User: The target is a DUF3303 family protein from the Terrabacteria group, possibly just one domain of it.

Target sequence: MLFQVNYTTRAGGSAKENEESAKRTLALFSKWSPPAGMDVKSFHARADGRGGTVVVETDDVKVLLDGPSKFGAINEFEVVPVIDIAEAVPILTEGIAWTESIS

Starting minibinder, 75 residues: SDDDDDYTEEELDEVLEEFEEELADEAEDFKKNPFWQKMAKRNGLPDFSDDPDDFTAFIADFFYAMIRFRLARRR

Folding the sequences together gives this model.
């Protein structure tokens, strides 16, 4: 099952506070790896530099809490279940057809 | 950058030198981390396992960019 994990860097502070936050971010990332049961499919930085987007596959949604639990002080997280567009279109089409069949 | 909290170019250079010294442990951790090795290969990044000085410079440049980005966000 696929999830899009969006994280944004918490803003604020002086130049010195931002330096310390950057050091903390790298210290955490350098030692981080996905928990068992999480398969990272892609990992991209946002082009505006405010965070990143990770697509993960897992059968156990509890592993998705790993990132927020470890990085929550420096990042805000949004975790969204997603579906390949090729799989979504037939489902959406069938839903529309059902709606149109109701008189 | 003229704000009291902003770094001048000279100050940023000093910060980078300190970062390179402080980043040595983090650079080692990144090089040993199989997940980041896999992501580097997947994204076409250099294989850092063989050249630690290149990785330290890359991390220092990344920190420098992050600091300048965060300073720009204040404006």
């Amino acid at each position: 099952m696929l999830f899009q994990v969006n994280y944004t860097t918490r803003a604020g502070g002086s130049a010195k506070e931002n330096e310390e936050s950057a050091k903390r971010t790298l210290a955490l990332f350098s030692k981080w790896s996905p928990p068992a049961g999480m398969d990272v499919k892609s990992f991209h930085a946002r082009a505006d530099g405010r965070g990143g987007t990770v697509v993960v596959e897992t059968d156990d949604v509890k592993v998705l809490l790993d990132g927020p639990s470890k990085f929550g002080a420096i990042n805000e997280f949004e975790v969204v279940p997603v579906i390949d567009i090729a799989e979504a279109v037939p489902i959406l089409t069938e839903g529309i057809a059902w709606t149109e069949s109701i008189s | 950058s003229d704000d009291d909290d902003d770094y001048t170019e000279e100050e940023l250079d000093e910060v980078l030198e300190e970062f390179e010294e402080e980043l040595a442990d983090e650079a080692e951790d990144f090089k040993k981390n199989p997940f980041w090795q896999k992501m580097a290969k997947r994204n076409g990044l250099p294989d850092f396992s063989d050249d630690p000085d290149d990785f330290t410079a890359f991390i220092a440049d990344f920190f420098y960019a992050m600091i300048r980005f965060r300073l720009a966000r204040r404006r």

Where does the binder sit?

Advisor: Its three helices and adjoining loops cover the target helix running from Ala15 to Lys31, and reach the neighboring strands and loops. Every structure described here, and every gain, loss or tie, is a computed estimate rather than a measurement. Each step mutates the best binder so far, the incumbent.

User: The first step is Phe63Leu with Arg73Asn. Phe63 rests on target Ala22 and Leu26, and Arg73 lies against the like-charged target Arg50. What happens?

Advisor: Predicted binding is essentially unchanged, so the starting design stays. Leu63 keeps both hydrophobic partners, suggesting that an aromatic ring is dispensable here. Asn73 removes the like-charge pairing but finds no lasting contact.

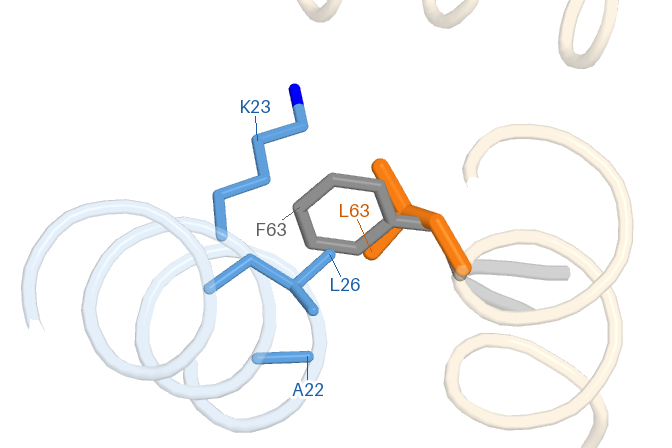
Phe63Leu beside target Ala22, Lys23 and Leu26, with the old side chain gray, the new one orange and target residues blue. Only one of the repeated predictions is pictured each time, with dashes for its possible hydrogen bonds; some don't hold up in repeat predictions, and the text doesn't count them.

User: What about Asp6Ala, Arg42Gln and Phe69Glu? Asp6 grazes target Ala15, Arg42 hydrogen-bonds to the backbone of target Val40 and Lys41, and Phe69 leans on target Asp48, Gly49 and Arg50.

Advisor: Computed binding goes up, and all three are carried forward. Gln42 keeps the bond to Lys41, while Ala6 and Glu69 have no steady partners. With contacts mostly lost, they do not explain the gain.

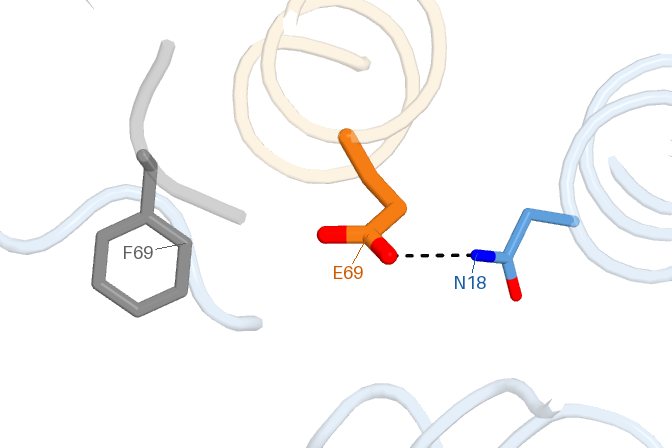
Phe69Glu with target Asn18, the old binder overlaid on the new pose.

User: Next come Asn33Lys, Glu69Tyr and Arg74Pro. Asn33 hydrogen-bonds to the backbone of target Ser30 and Trp32; the other two have no stable contact.

Advisor: The set is strongly disfavored by the calculation, and the incumbent stays. No reliable binding arrangement emerges. Proline might distort the binder's tail, but this step cannot separate the three mutations.

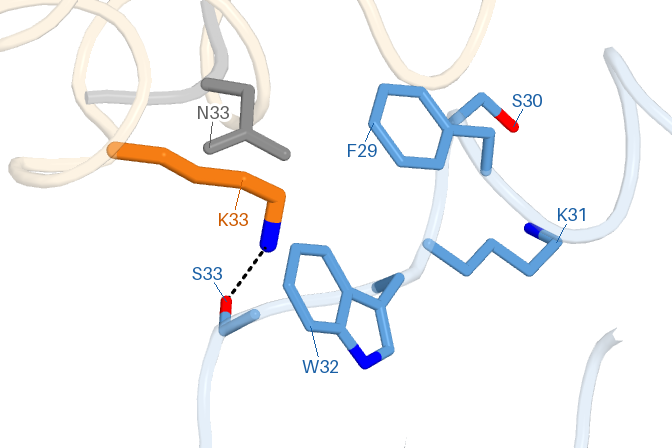
Asn33Lys beside target Phe29 through Ser33.

User: And Glu22Ala, Ala65His and Met66Tyr? Glu22 forms a salt bridge with target Lys23, Ala65 has no regular partner, and Met66 touches target Ala22 and Thr25.

Advisor: Predicted binding is reduced, so these are dropped. The binder's placement becomes uncertain. Two bulky rings on its third helix may crowd the target, and the lost salt bridge could also contribute.

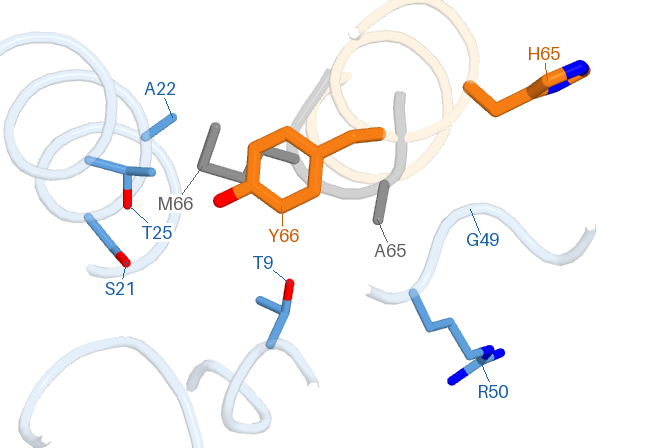
Met66Tyr and Ala65His, overlaid on the earlier pose, near target Thr9, Ala22, Thr25 and Arg50.

User: How do Val15Ala, Glu69Tyr and Arg70Lys fare? None of the old residues holds a steady target contact in the incumbent.

Advisor: The modelled interaction gets stronger, making this the new incumbent. Tyr69 lies against target Thr9, Ala11, Gly49 and Arg50. Lys70 hydrogen-bonds to target Thr9, Ser21 and the Arg10 backbone, and its own backbone bonds to target Asn18. Binder Ala15 stays unengaged, while binder Tyr7 picks up target Ala15 and Glu19. A broad ring beside a flexible hydrogen-bond donor plausibly suits this partly polar patch, though neither is tested alone.

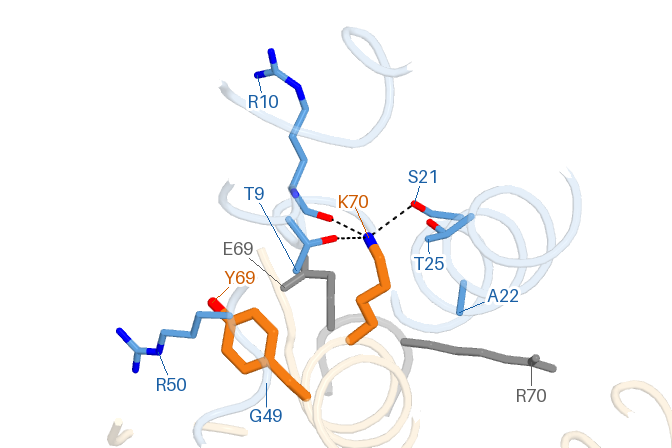
Arg70Lys and Glu69Tyr near target Thr9, Arg10, Ser21 and Arg50, the old binder overlaid on the new pose.

User: Now take Glu22Leu with Asn33Lys. Glu22 lies along target Lys23 and pairs with its charge; Asn33 still bonds to the backbone of target Ser30 and Trp32.

Advisor: The pair is favored by the calculation, and both are kept. Leu22 rests against Lys23, probably using its hydrocarbon stem, so the salt bridge is not required. Lys33 touches target Lys31 and bonds to its backbone. Binder Asp5 also engages target Ser14 and Ala15. Since Lys33 and Tyr69 now both belong to the incumbent, suspicion for the third step's loss shifts toward Arg74Pro.

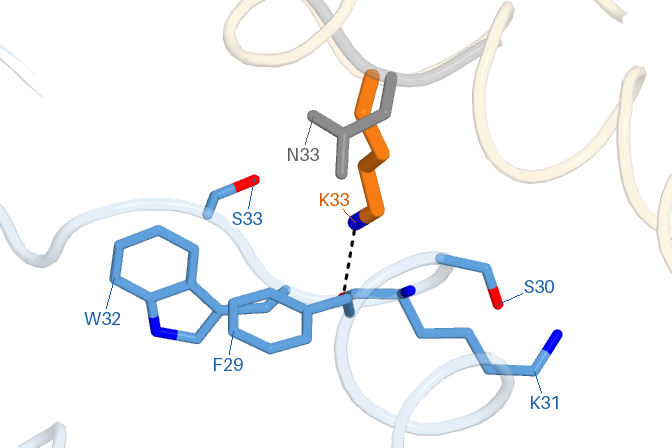
Asn33Lys with target Phe29, Ser30, Lys31, Trp32 and Ser33.

User: What follows from Leu23Glu, Phe63Met and Arg73Gln? Leu23 and Phe63 both contact target Leu26, Phe63 also meets target Phe29, and Arg73 touches target Ala11 and bonds to its backbone.

Advisor: Computed binding goes down sharply, and none is retained. The complex has no dependable geometry. Placing a charge against hydrophobic Leu26 is a likely cost, although the other mutations may share the blame.

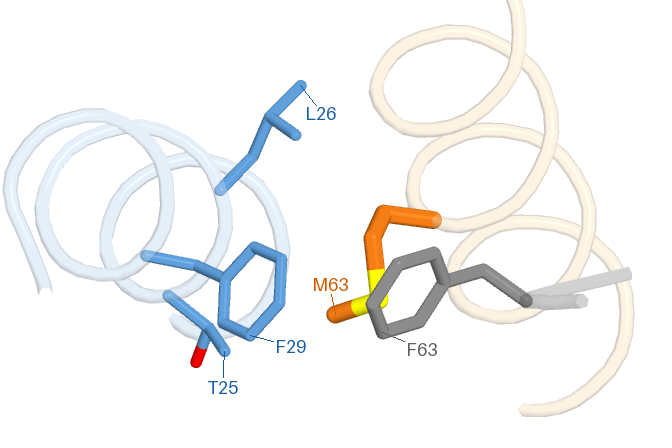
Phe63Met near target Thr25, Leu26 and Phe29.

User: Consider Asp5Asn with Trp36Met. Asp5 touches target Ser14 and makes a backbone-to-backbone hydrogen bond with target Ala15. Trp36 sits against target Phe29 and bonds to its backbone.

Advisor: The modelled interaction gets much weaker, with no trustworthy placement, so the incumbent stands. Methionine has neither tryptophan's broad ring nor its NH donor, which could explain the loss. Asn5 could in principle keep a backbone bond, but its effect is not isolated.

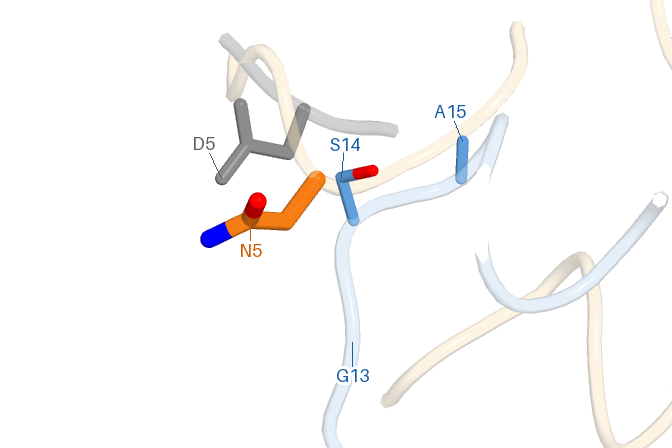
Asp5Asn beside target Gly13, Ser14 and Ala15.

User: What about Phe63Glu and Arg75His? Phe63 covers target Leu26 and Phe29, while Arg75 only brushes target Gly12 through Ser14.

Advisor: Predicted binding is greatly reduced, and the pair is discarded. The binder finds no convincing position. Glu63 is the likelier cause, since burying a carboxylate against two hydrophobic side chains strips away its water without supplying a partner.

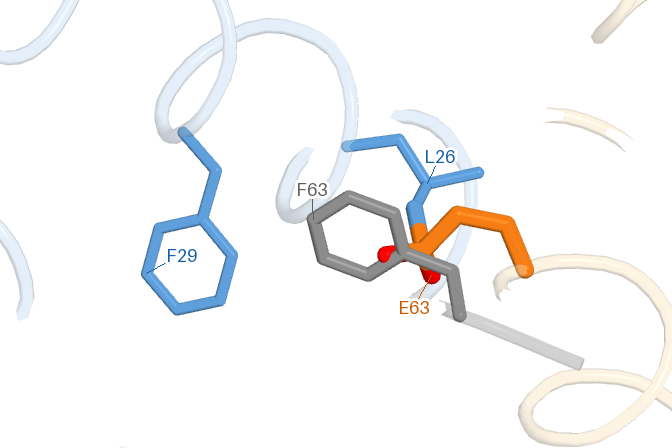
Phe63Glu facing target Leu26 and Phe29.

User: Suppose we make Tyr7Val, Phe63Tyr and Tyr69Gln. Tyr7 touches target Ala15, Lys16 and Glu19, hydrogen-bonding to the last. Phe63 meets target Leu26 and Phe29, and Tyr69 spans target Thr9, Ala11, Gly49 and Arg50.

Advisor: The calculation heavily disfavors this trio, leaving the incumbent in place. No clear docking arrangement remains. Two contacting rings disappear and a hydroxyl enters a hydrophobic patch; any of these could matter.

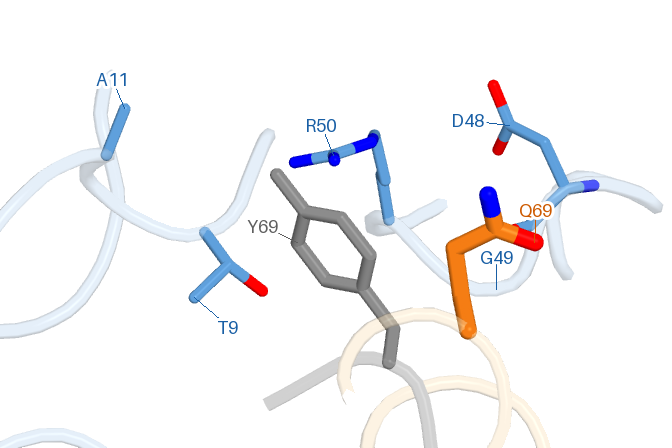
Tyr69Gln near target Thr9, Ala11, Asp48, Gly49 and Arg50.

User: And Leu23Tyr with Phe35Met? Leu23 leans on target Leu26, and Phe35 nestles among target Trp32, Pro34, Val40 and Phe43.

Advisor: There is a large drop in computed binding, so neither is adopted. The binding mode is unresolved. Tyrosine may be too bulky beside Leu26, or methionine may fill the ring-lined hollow less well than phenylalanine.

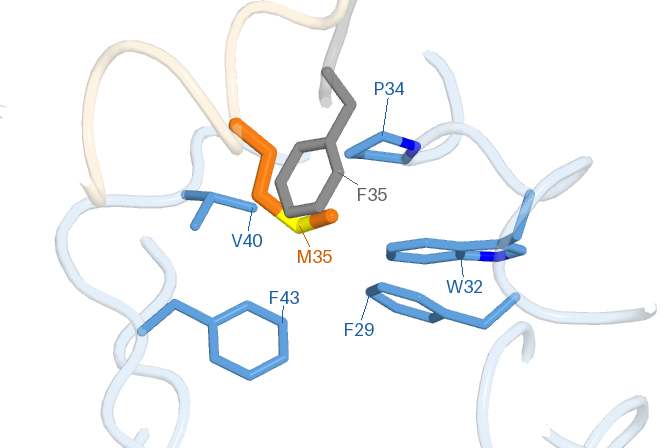
Phe35Met among target Phe29, Trp32, Pro34, Val40 and Phe43.

User: Next are Asp25Glu and Met39Ile. Asp25 has no persistent target contact, and Met39 touches target Phe43.

Advisor: Predicted binding is improved, and both join the incumbent. Ile39 still meets Phe43 and Glu25 remains unengaged, so the contacts offer no clear explanation. Isoleucine's stiffer side chain may fit better, or glutamate may stabilize the binder's first helix, as it generally suits helices better than aspartate.

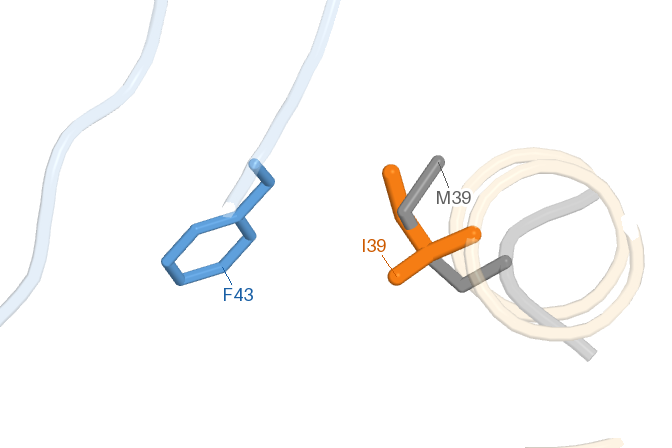
Met39Ile beside target Phe43.

User: What do Asp29Glu and Asp47Asn do? Asp29 makes a salt bridge with target Lys31, while Asp47 has no steady partner.

Advisor: Computed binding stays about level, and the incumbent is kept. Glu29 only skims target Ser30 and Lys31, Asn47 stays unengaged, and binder Arg73 gains contact with target Ala11. The salt bridge may be worth little, or its loss may be offset.

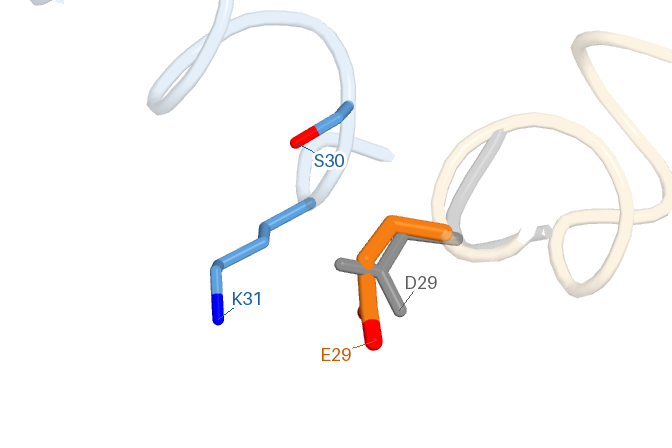
Asp29Glu near target Ser30 and Lys31.

User: How about Asp5Asn, Phe30Leu and Asp61Ala? Asp5 engages target Ser14 and Ala15, Phe30 lies across target Leu26, Phe29 and Ser30, and Asp61 makes no regular contact.

Advisor: The modelled interaction becomes far weaker, so all three are set aside. The binder cannot be placed with confidence. Leucine may cover the hydrophobic patch poorly, but Asp5Asn has now appeared in two large losses and is also suspect.

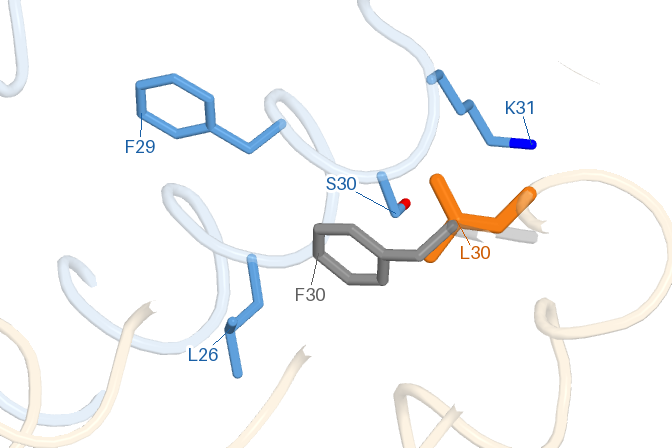
Phe30Leu beside target Leu26, Phe29, Ser30 and Lys31.

User: Now pair Phe30Leu with Arg74Pro. Phe30 has those same three partners, and Arg74 lightly touches target Ala11 and Arg50.

Advisor: Computed binding goes down steeply, and the incumbent holds. Leu30 reaches only target Ser30, leaving Leu26 and Phe29, while Pro74 just grazes Ala11. Binder Lys33 also loses its hydrogen bonds to target Lys31 and Ser33. This suggests the ring's reach matters, although Arg74Pro likewise featured in an earlier large loss.

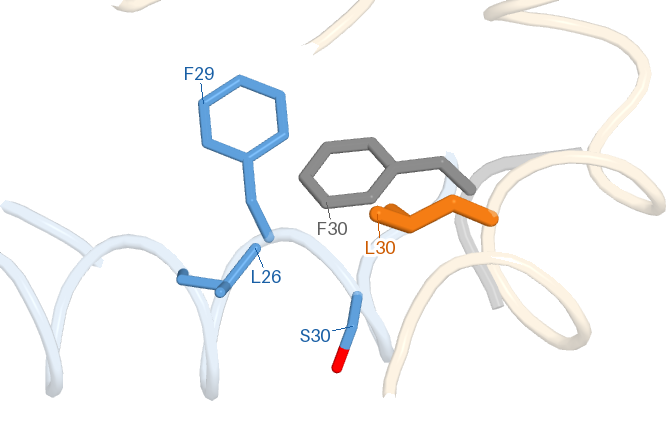
Phe30Leu with target Leu26, Phe29 and Ser30.

User: What about Ala15Met, Phe63Tyr and Ala65Gly? Binder Ala15 brushes target Glu19, Phe63 contacts target Leu26 and Phe29, and Ala65 skims target Arg46 through Gly49.

Advisor: These are strongly disfavored by the calculation and are not carried forward. No well-defined complex emerges. Tyr63 again brings a hydroxyl to a nonpolar surface, glycine may loosen the binder's third helix, and methionine may crowd Glu19.

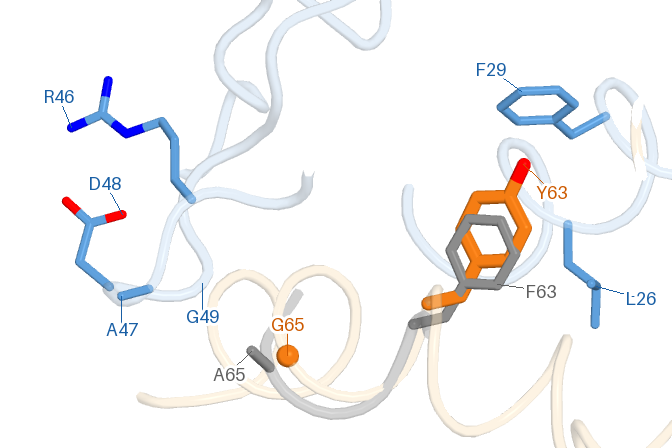
Phe63Tyr and Ala65Gly near target Leu26, Phe29 and Arg46 through Gly49.

User: And Tyr7Leu with Asp29His? Tyr7 rests on target Ala15 and Glu19, hydrogen-bonding to the glutamate, and Asp29 pairs with target Lys31.

Advisor: Predicted binding is reduced, so the incumbent remains. Leu7 has no lasting contact, His29 touches target Ser30 instead of forming the salt bridge, and binder Asp5 lets go of target Ser14 and Ala15. Since that bridge was lost earlier without a clear cost, Tyr7Leu is the likelier cause, perhaps by releasing the binder's N-terminal loop.

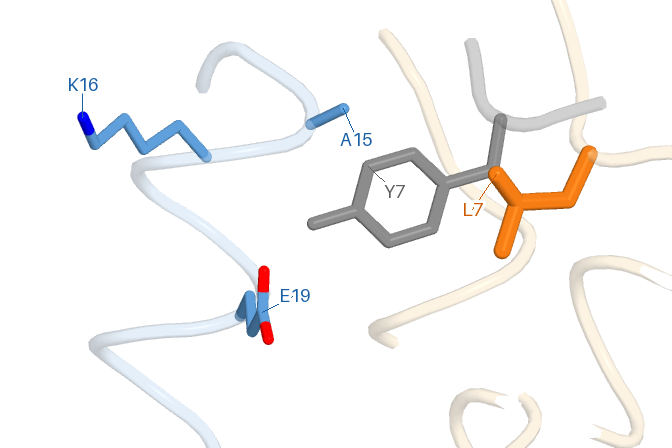
Tyr7Leu near target Ala15, Lys16 and Glu19.

User: Which design comes out best, and what does this target want?

Advisor: The best is the incumbent from step twelve, with far stronger predicted binding than the start and a confidently modelled interface. It carries Asp6Ala, Val15Ala, Glu22Leu, Asp25Glu, Asn33Lys, Met39Ile, Arg42Gln, Phe69Tyr and Arg70Lys.

Final sequence: SDDDDAYTEEELDEALEEFEELLAEEAEDFKKKPFWQKIAKQNGLPDFSDDPDDFTAFIADFFYAMIRYKLARRR

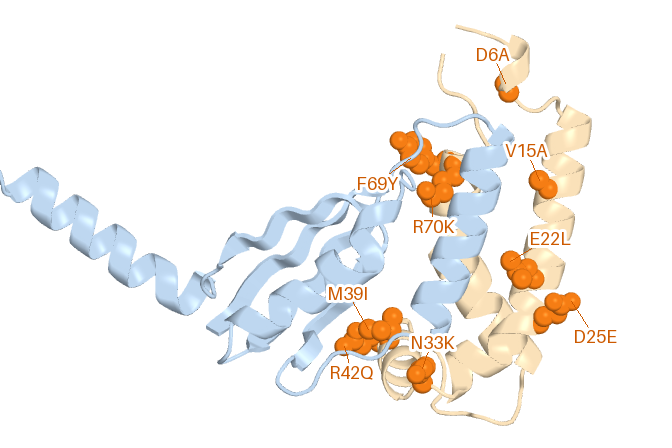
The final complex, with the target pale blue, the binder pale orange and side chains that differ from the start as orange spheres.

The predictions favor a hydrophobic center. Binder Phe19, Leu23, Phe30, Trp36 and Phe63 cover target Leu26 and Phe29, while binder Phe35, Ile39 and Phe62 gather around target Phe43. Rings appear preferable at binder positions 30, 35 and 36. Leucine is tolerated at 63 in the starting design and suits 22, against target Lys23.

At the edges, the predictions favor tyrosines and hydrogen-bond donors: binder Tyr7 at target Glu19, Tyr69 across target Thr9, Ala11 and Arg50, Lys70 at target Thr9 and Ser21, and Lys33 and Gln42 along the target backbone.

They argue against charged or hydroxyl-bearing side chains at binder positions 23 and 63, against shrinking the central rings, and against Asp5Asn and Arg74Pro. Because mutations always come in groups, each single-position preference remains an inference.